Student: The binder covers a surface where helices meet strands on a DUF1330 domain-containing protein from Gordonia sp.

The target's sequence is: MELCCLIWATQGNAEGATEYEDEVLALLPDYGGEVVARAIGPGLDDMPHETQFLRLPDQQSLDAYLGDPRRLELNDQREELIERTIVYPVRVTGHR

The starting antibody Fv is: VH: QVQLQESGPGLVAPSQSLSITCTVSGFSLRAFEVNWVRQPPGKGLEWLGMISSNRYTDYNSALKSRLSISKDNSKSQVFLKMNSLHTDDTARYYCARDGYLNQMYWGQGTTVTVSS VL: DIVLTQSPASLSASVGETVTITCRASGNIYGQLAWYQQKQGKSPQLLVYYAEFLADGVPSRFSGSGSGTQYSLKINSLQPDDFGSYYCQHYGDPSTFGGGTKLEIK

Modelled complex:
């Protein structure tokens, strides 16, 4: 399955949000997942700070990744650093 | 194994308050959103509200003034409170975990009857 | 808030027939719509998410489609197990359900 993840950092926390995302995305291979592409922007008003395209085998792998104890240990940091996350299904294609 | 179980009062008098507890297992409330939905006898589903992993809450606009959703992450419990009950609030009340995409886990629901 | 209008409210069909249930939104919902099946006495089960994607374990004879304000659930070659109630839901702030469609055996 392929996913688009949109992430908004809390005010003044763009660098910390990126560092948090570095840590949690590093766990993805343990679940057969990969980062297909990751775009980090300036986080202007309505635009997300990060846009990520992820690939995982199935819903069970996604649920296990989200519930990983190493992620859960970072939840206080996540609550401080991440204002909003949107996840939706996509089909990732190459450009021409 | 993901499970959700609702526990409520069964019978409540009009004008009183309703409190329902959703006890969850097999997942962390720090990672997943929980929704509340009710279904009056013989009628359709009505979304009541949600609490996110980050404690963001949102409510059905028609019921918002009477609803409160909270949680205790350490006890794996989500709480629904509804004030000023009417007989129209008689329904089966469900909690459900949102799996972000293609998986929803529902509790069995608990029936609440609002009657004198 | 978005109001979802389902049609029809009830539908009778025979095993092997193809049926279509519609959900109309009061404003553009950008494909943020789910379909649920509910058997009598059971909790709802997710069929379709984001208008067109099948939930895990859902047979391919179910399909969702639509955009903007108009959405549909199509069930090809009805099976006995498909009879029950169907609901659309909008993922919003706030979220809303359609009024439901009861699918009965003819």

How should I read the results?

Tutor: Structures and binding outcomes alike are computed, not measured. H: and L: mark the antibody's heavy and light chains, numbered sequentially, and unprefixed residues are the target's. Each mutant is compared with the baseline, the best design so far.

Student: H:Arg97, in CDR-H3, forms a salt bridge with Asp63. Assume valine in place of H:Arg97. Is binding predicted to drop?

Tutor: Yes, it's predicted to drop, and no reliable pose emerges. Short, uncharged valine presumably cannot replace the charge pairing.

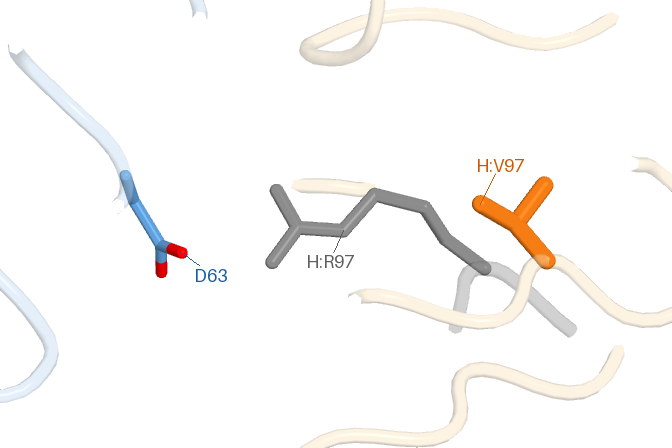
Valine in place of H:Arg97 near Asp63, with the old side chain gray, the new one orange and the target blue. Only one of the repeated predictions is pictured each time, with dashes for its possible hydrogen bonds; the text goes by what most predictions agree on, which may be fewer bonds.

Student: H:Asn54, in CDR-H2, grazes Glu79. True or false: with serine in its place, predicted binding is weaker.

Tutor: True, and the pose becomes uncertain. So faint a contact doesn't explain the loss.

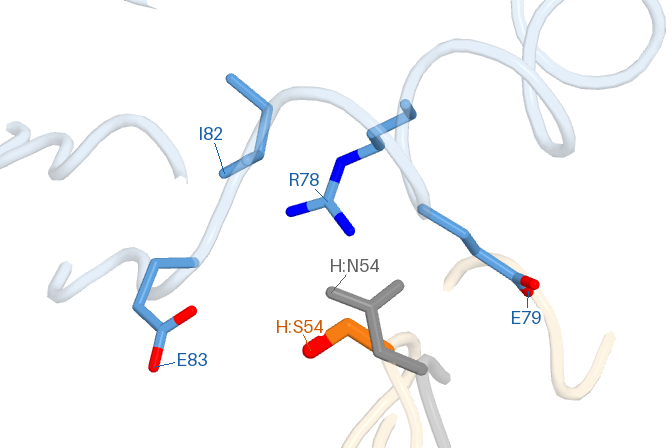
Serine in place of H:Asn54, with Arg78, Glu79, Ile82 and Glu83.

Student: H:Gln103, in CDR-H3, rests against Gln59. Does arginine in its place outperform the baseline?

Tutor: No, they're predicted to perform alike, so the baseline stays. Arginine makes no lasting contact, but H:Asn102 now hydrogen-bonds to Gln59 and H:Met104 packs against it, perhaps compensating.

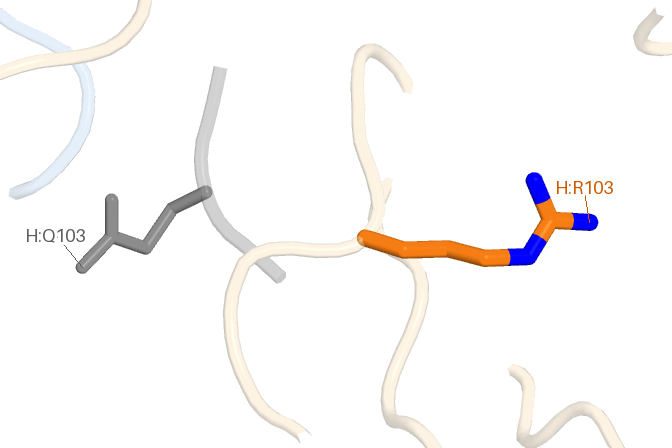
Arginine in place of H:Gln103, with the old binder laid onto the new pose.

Student: In the baseline, H:Asn102 has no steady hold on the target. With phenylalanine in its place, is binding predicted to drop?

Tutor: No, it's predicted to rise, and this becomes the baseline. The ring makes no steady contact either, so the contacts leave the gain unexplained.

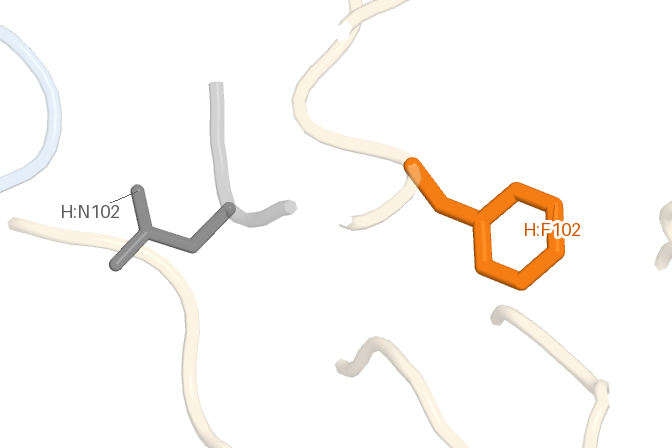
Phenylalanine in place of H:Asn102, with the old binder laid onto the new pose.

Student: L:Asp56, in CDR-L2, hydrogen-bonds to Gln59's backbone. True or false: proline in its place weakens predicted binding.

Tutor: True, greatly, and no dependable pose remains. Proline lacks both a polar side chain and a backbone NH, so it probably forfeits that bond and may distort the loop.

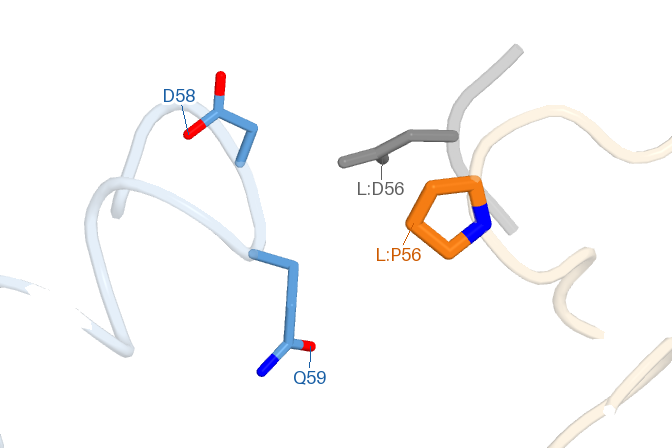
Proline in place of L:Asp56, with Asp58 and Gln59.

Student: H:Gly99 and H:Phe102 make no steady contact, while H:Gln103 now hydrogen-bonds to Gln59 and packs against it. Does a mutant with asparagine in place of both H:Gly99 and H:Phe102, and isoleucine in place of H:Gln103, outperform the baseline?

Tutor: Yes, by far in the predictions, and all these edits carry forward. H:Asn99 hydrogen-bonds to Asp63 and the restored H:Asn102 to Gln59, while H:Ile103 has no steady partner. Small amides plausibly suit this polar helix face, though no edit can be credited alone.

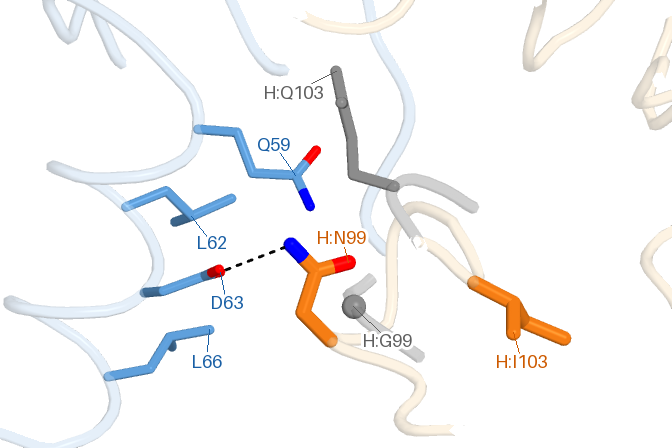
Asparagine in place of H:Gly99 and isoleucine in place of H:Gln103, with Gln59, Leu62, Asp63 and Leu66.

Student: H:Tyr105 brushes Asp63. In CDR-L2, L:Tyr50 hydrogen-bonds to Val87's backbone and lies against Tyr88 and Pro89, and L:Phe53 also meets Pro89. Assume leucine in place of both tyrosines and tyrosine in place of L:Phe53. Is binding predicted to drop?

Tutor: Yes, steeply. The pose shifts: L:Leu50 sits against Met1 and Pro89, H:Leu105 and L:Tyr53 make no steady contact, and L:Tyr49 leaves Pro89. New heavy-chain contacts, including an H:Arg30 salt bridge to Glu79, apparently cannot offset the disrupted aromatic packing.

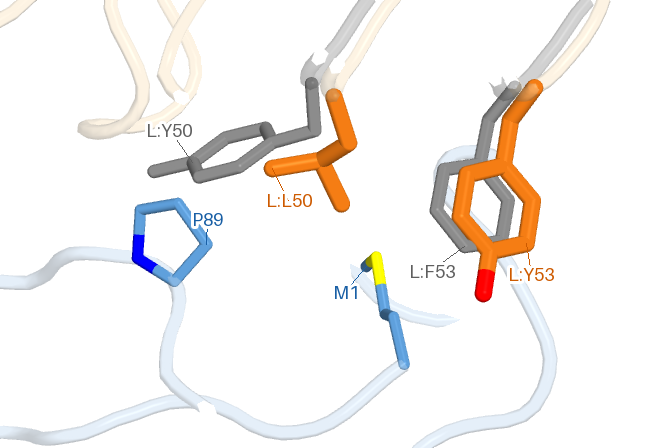
Leucine in place of L:Tyr50 and tyrosine in place of L:Phe53, with Met1 and Pro89, the old binder laid onto the new pose.

Student: H:Asn99 bonds to Asp63, H:Leu101 nestles against Leu3, Val87, Tyr88 and Pro89, and framework residue L:Tyr49 rests on Pro89. True or false: threonine in place of H:Asn99, with methionine in place of both H:Leu101 and L:Tyr49, weakens predicted binding.

Tutor: True, by a lot. H:Thr99 only skims Gln59 and Asp63, H:Met101 keeps just Leu3 and Tyr88, and L:Met49 hardly reaches Pro89. H:Asn102 also loses its bond to Gln59. Both polar and hydrophobic contacts thin out, so the cost may be shared.

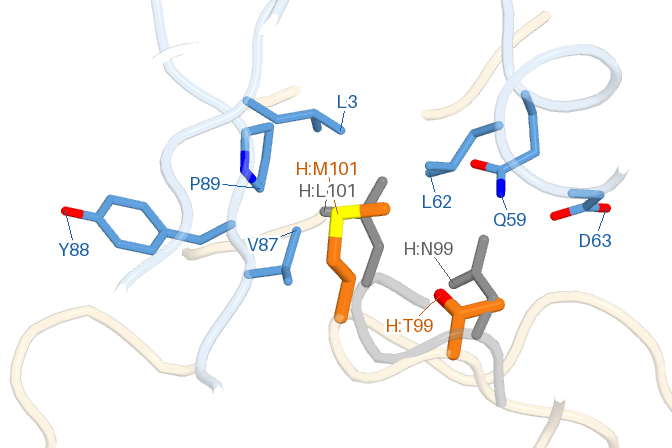
Methionine in place of H:Leu101 and threonine in place of H:Asn99, with Leu3, Gln59, Asp63 and Val87 to Pro89.

Student: H:Asn54 now packs against Glu79, H:Tyr105 brushes Asp63, and L:Tyr50 holds Val87 to Pro89. Does lysine in place of both H:Asn54 and H:Tyr105, with methionine in place of L:Tyr50, outperform the baseline?

Tutor: No, it's predicted to underperform badly. H:Lys54 bonds to the backbones of Glu79 and Ile82, H:Lys105 finds no partner, and L:Met50 keeps only Pro89. Further bonds form around Asn75 to Glu79, but H:Phe32 loses Asp63, H:Leu101 loses Pro89 and H:Asn102 loses Gln59. Those central contacts seem to matter more.

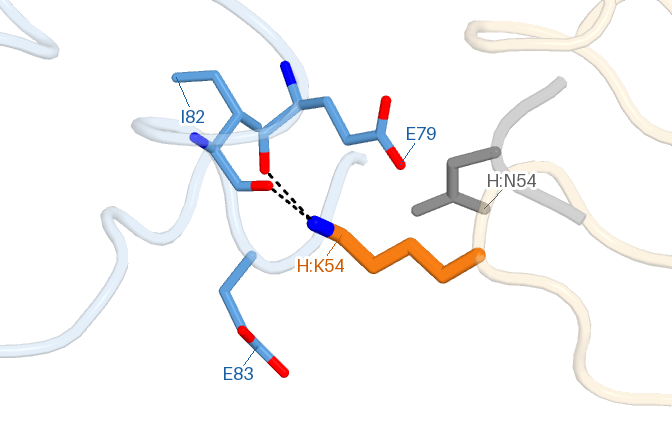
Lysine in place of H:Asn54, with Glu79, Ile82 and Glu83.

Student: In CDR-H1, H:Ala31 grazes Leu66, Gly67 and Leu72, and H:Phe32 lies against Asp63 and Leu66. H:Tyr100 rests on Val87. Assume leucine in place of both H:Ala31 and H:Tyr100, and tyrosine in place of H:Phe32. Is binding predicted to drop?

Tutor: Yes, sharply, with no trustworthy pose. Extra bulk in CDR-H1 might crowd the helix, but the edits can't be separated.

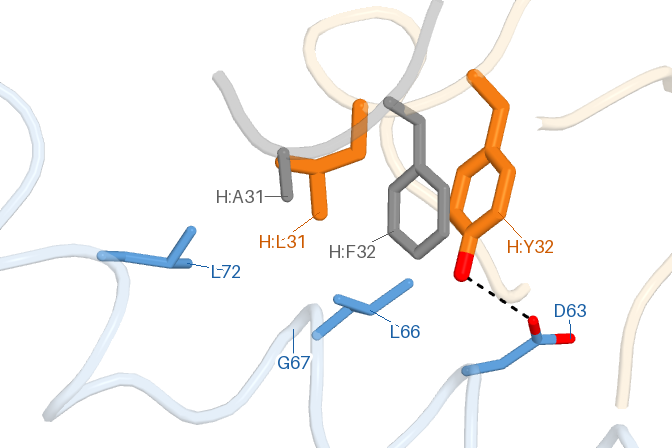
Tyrosine in place of H:Phe32 and leucine in place of H:Ala31, with Asp63, Leu66, Gly67 and Leu72.

Student: H:Arg30's backbone bonds to Asn75, H:Asp98 has no steady contact, and H:Asn99 bonds to Asp63. True or false: lysine, serine and threonine in their respective places weaken predicted binding.

Tutor: True, considerably. H:Lys30 just brushes Leu72 and Asn75, H:Ser98 stays unengaged, and H:Thr99 merely grazes Asp63. Despite gains elsewhere, H:Leu101 loses Pro89 and H:Asn102 loses Gln59. Threonine again misses the Asp63 bond, which may contribute.

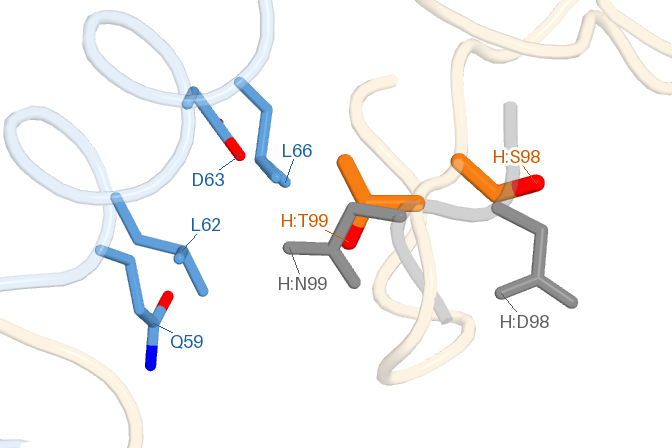
Threonine in place of H:Asn99 and serine in place of H:Asp98, with Gln59, Leu62, Asp63 and Leu66.

Student: Does histidine alone, in place of H:Asn99 with its bond to Asp63, outperform the baseline?

Tutor: No, it's predicted to fall far short. Histidine still bonds to Asp63, but H:Asn102 loses Gln59 and H:Leu101 trades Pro89 for Leu62. The larger ring likely displaces the loop, so the bond alone isn't enough.

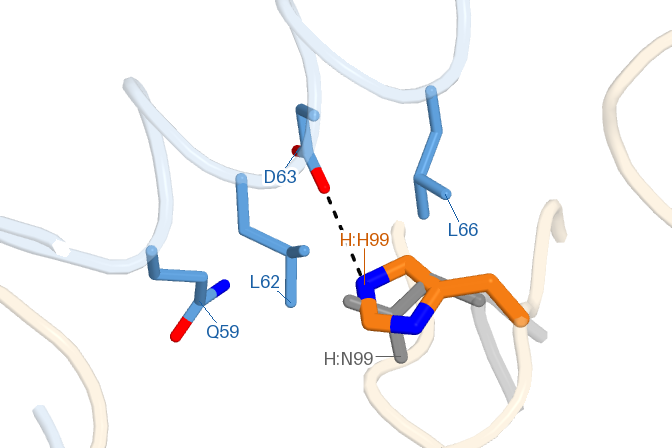
Histidine in place of H:Asn99, with Gln59, Leu62, Asp63 and Leu66.

Student: H:Tyr100 rests on Val87. Assume glutamate in its place. Is binding predicted to drop?

Tutor: No, it's predicted to rise greatly, and this becomes the baseline. Glutamate scarcely touches Val87, so the contacts don't explain why. The ring is evidently dispensable in the model.

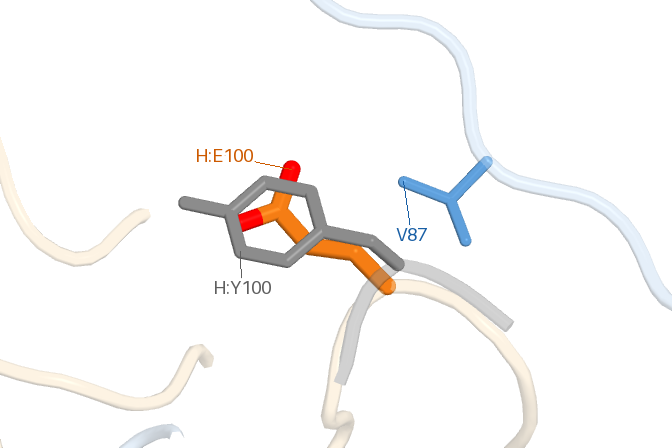
Glutamate in place of H:Tyr100, with Val87.

Student: H:Asn99 still bonds to Asp63. True or false: leucine in its place weakens predicted binding.

Tutor: True, severely, and the pose is unresolved. Leucine is close in size but its side chain cannot hydrogen-bond. Taken with histidine, this suggests the position needs both polarity and fit.

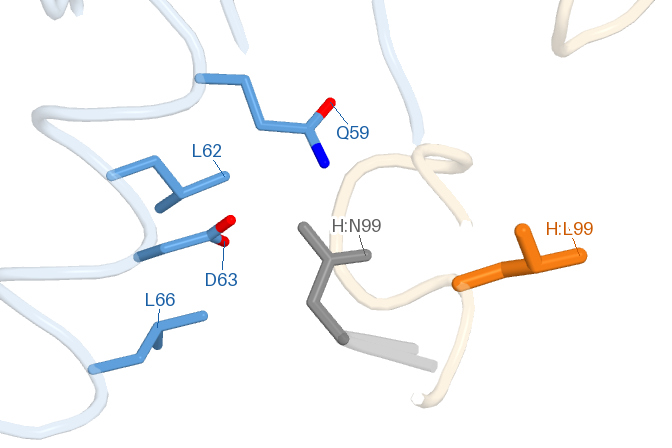
Leucine in place of H:Asn99, with Gln59, Leu62, Asp63 and Leu66, the mutant laid onto the earlier design's pose.

Student: L:Asp56 bonds to Gln59's backbone. Does glutamate in its place outperform the baseline?

Tutor: No, they're predicted to perform alike, and aspartate stays. Glutamate keeps the bond and packs against Asp58 and Gln59, but repulsion from nearby Asp58 may cancel any benefit.

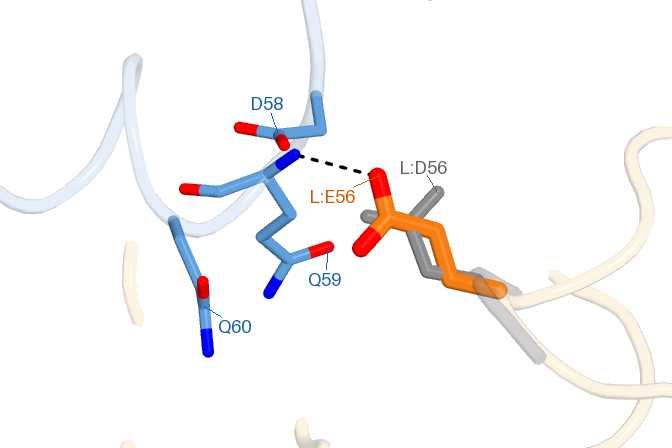
Glutamate in place of L:Asp56, with Asp58, Gln59 and Gln60.

Student: H:Ser28 grazes Leu72, L:Tyr49 rests on Pro89, and L:Phe53 now spans Pro89, Val90 and Arg91. Assume asparagine, glycine and alanine in their respective places. Is binding predicted to drop?

Tutor: Yes, heavily, and no convincing pose survives. Stripping the rings from around Pro89 is a likely cause, though untested separately from the asparagine.

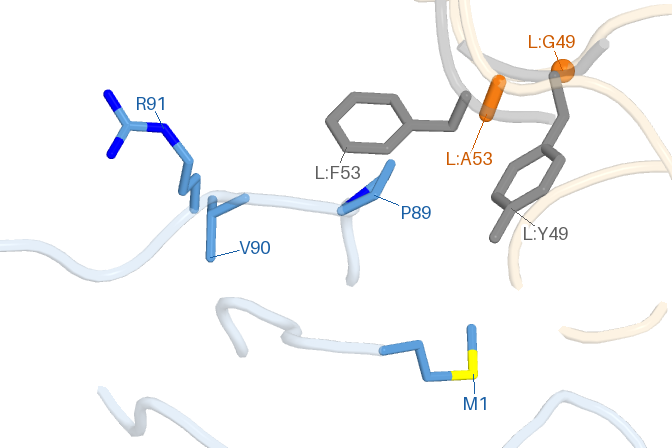
Alanine in place of L:Phe53 and glycine in place of L:Tyr49, with Met1, Pro89, Val90 and Arg91.

Student: True or false: methionine alone in place of L:Phe53, which covers Pro89 to Arg91, weakens predicted binding.

Tutor: True. Methionine reaches only Pro89, L:Tyr49 loses that proline, and L:Glu52 loses its salt bridge to Arg91, though H:Arg30 regains Asn75. A flat, rigid ring probably supports this patch better than a flexible chain.

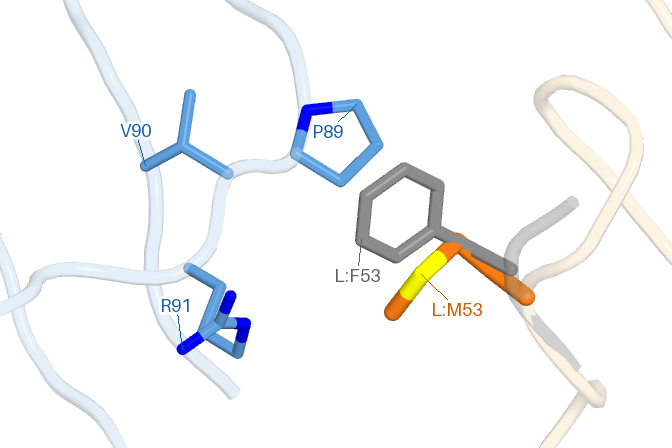
Methionine in place of L:Phe53, with Pro89, Val90 and Arg91.

Student: H:Phe32 lies against Asp63 and Leu66. Does tryptophan in its place outperform the baseline?

Tutor: No, it's predicted to do far worse. Tryptophan touches the same residues and L:Asp56 gains packing on Gln59, but H:Arg97 stops packing against Asp63. The bigger ring may crowd that pairing.

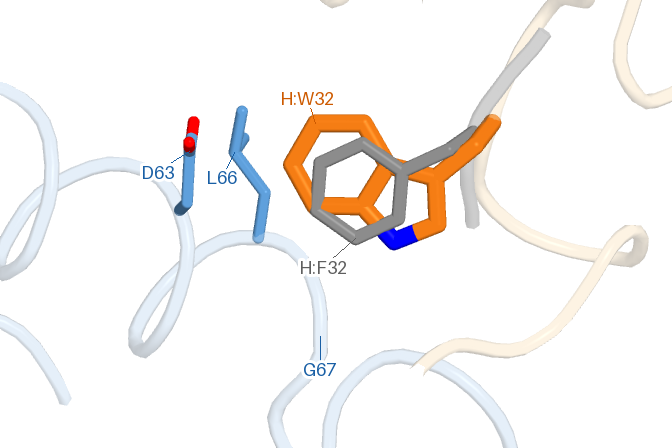
Tryptophan in place of H:Phe32, with Asp63, Leu66 and Gly67.

Student: Which design is best overall?

Tutor: The one with asparagine in place of H:Gly99, glutamate in place of H:Tyr100 and isoleucine in place of H:Gln103. It's predicted to bind far better than the start, with a confidently modelled interface.

Its sequence is: VH: QVQLQESGPGLVAPSQSLSITCTVSGFSLRAFEVNWVRQPPGKGLEWLGMISSNRYTDYNSALKSRLSISKDNSKSQVFLKMNSLHTDDTARYYCARDNELNIMYWGQGTTVTVSS VL: DIVLTQSPASLSASVGETVTITCRASGNIYGQLAWYQQKQGKSPQLLVYYAEFLADGVPSRFSGSGSGTQYSLKINSLQPDDFGSYYCQHYGDPSTFGGGTKLEIK

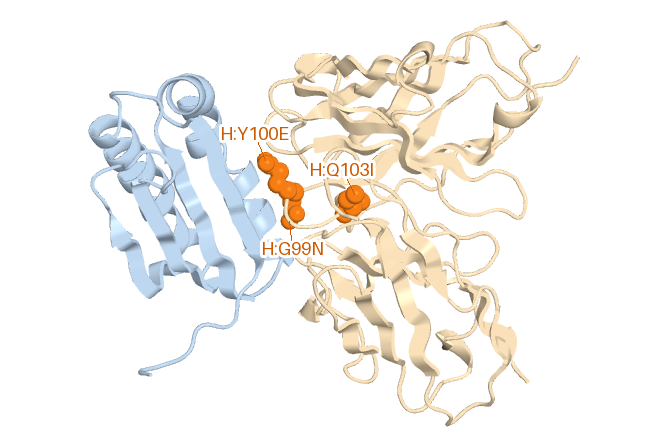
The final complex, with the target pale blue, the binder pale orange and side chains that differ from the start as orange spheres.

Student: What does this target want from a binder?

Tutor: On the helix, the predictions favor polar partners that fit closely. Asp63 takes a positive charge from H:Arg97 and a compact amide from H:Asn99, with H:Phe32 lying against it and Leu66. Gln59 takes hydrogen bonds from H:Asn102 and an acidic residue at L:56, plus packing from H:Met104.

On the strands, they favor hydrophobic cover: H:Leu101 against Leu3, Val87 and Tyr88, and the rings of L:Tyr49, L:Tyr50 and L:Phe53 around Pro89, although only L:Phe53 is tested alone. L:Glu52 pairs with Arg91 alongside. Glutamate is preferred to tyrosine at H:100, for reasons the contacts don't reveal.

The predictions argue against removing the charge at H:97, a bulkier or nonpolar residue at H:99, a larger ring at H:32, serine at H:54 and proline at L:56. They also disfavor trading contacts with Gln59, Asp63 and Pro89 for new bonds around Glu79.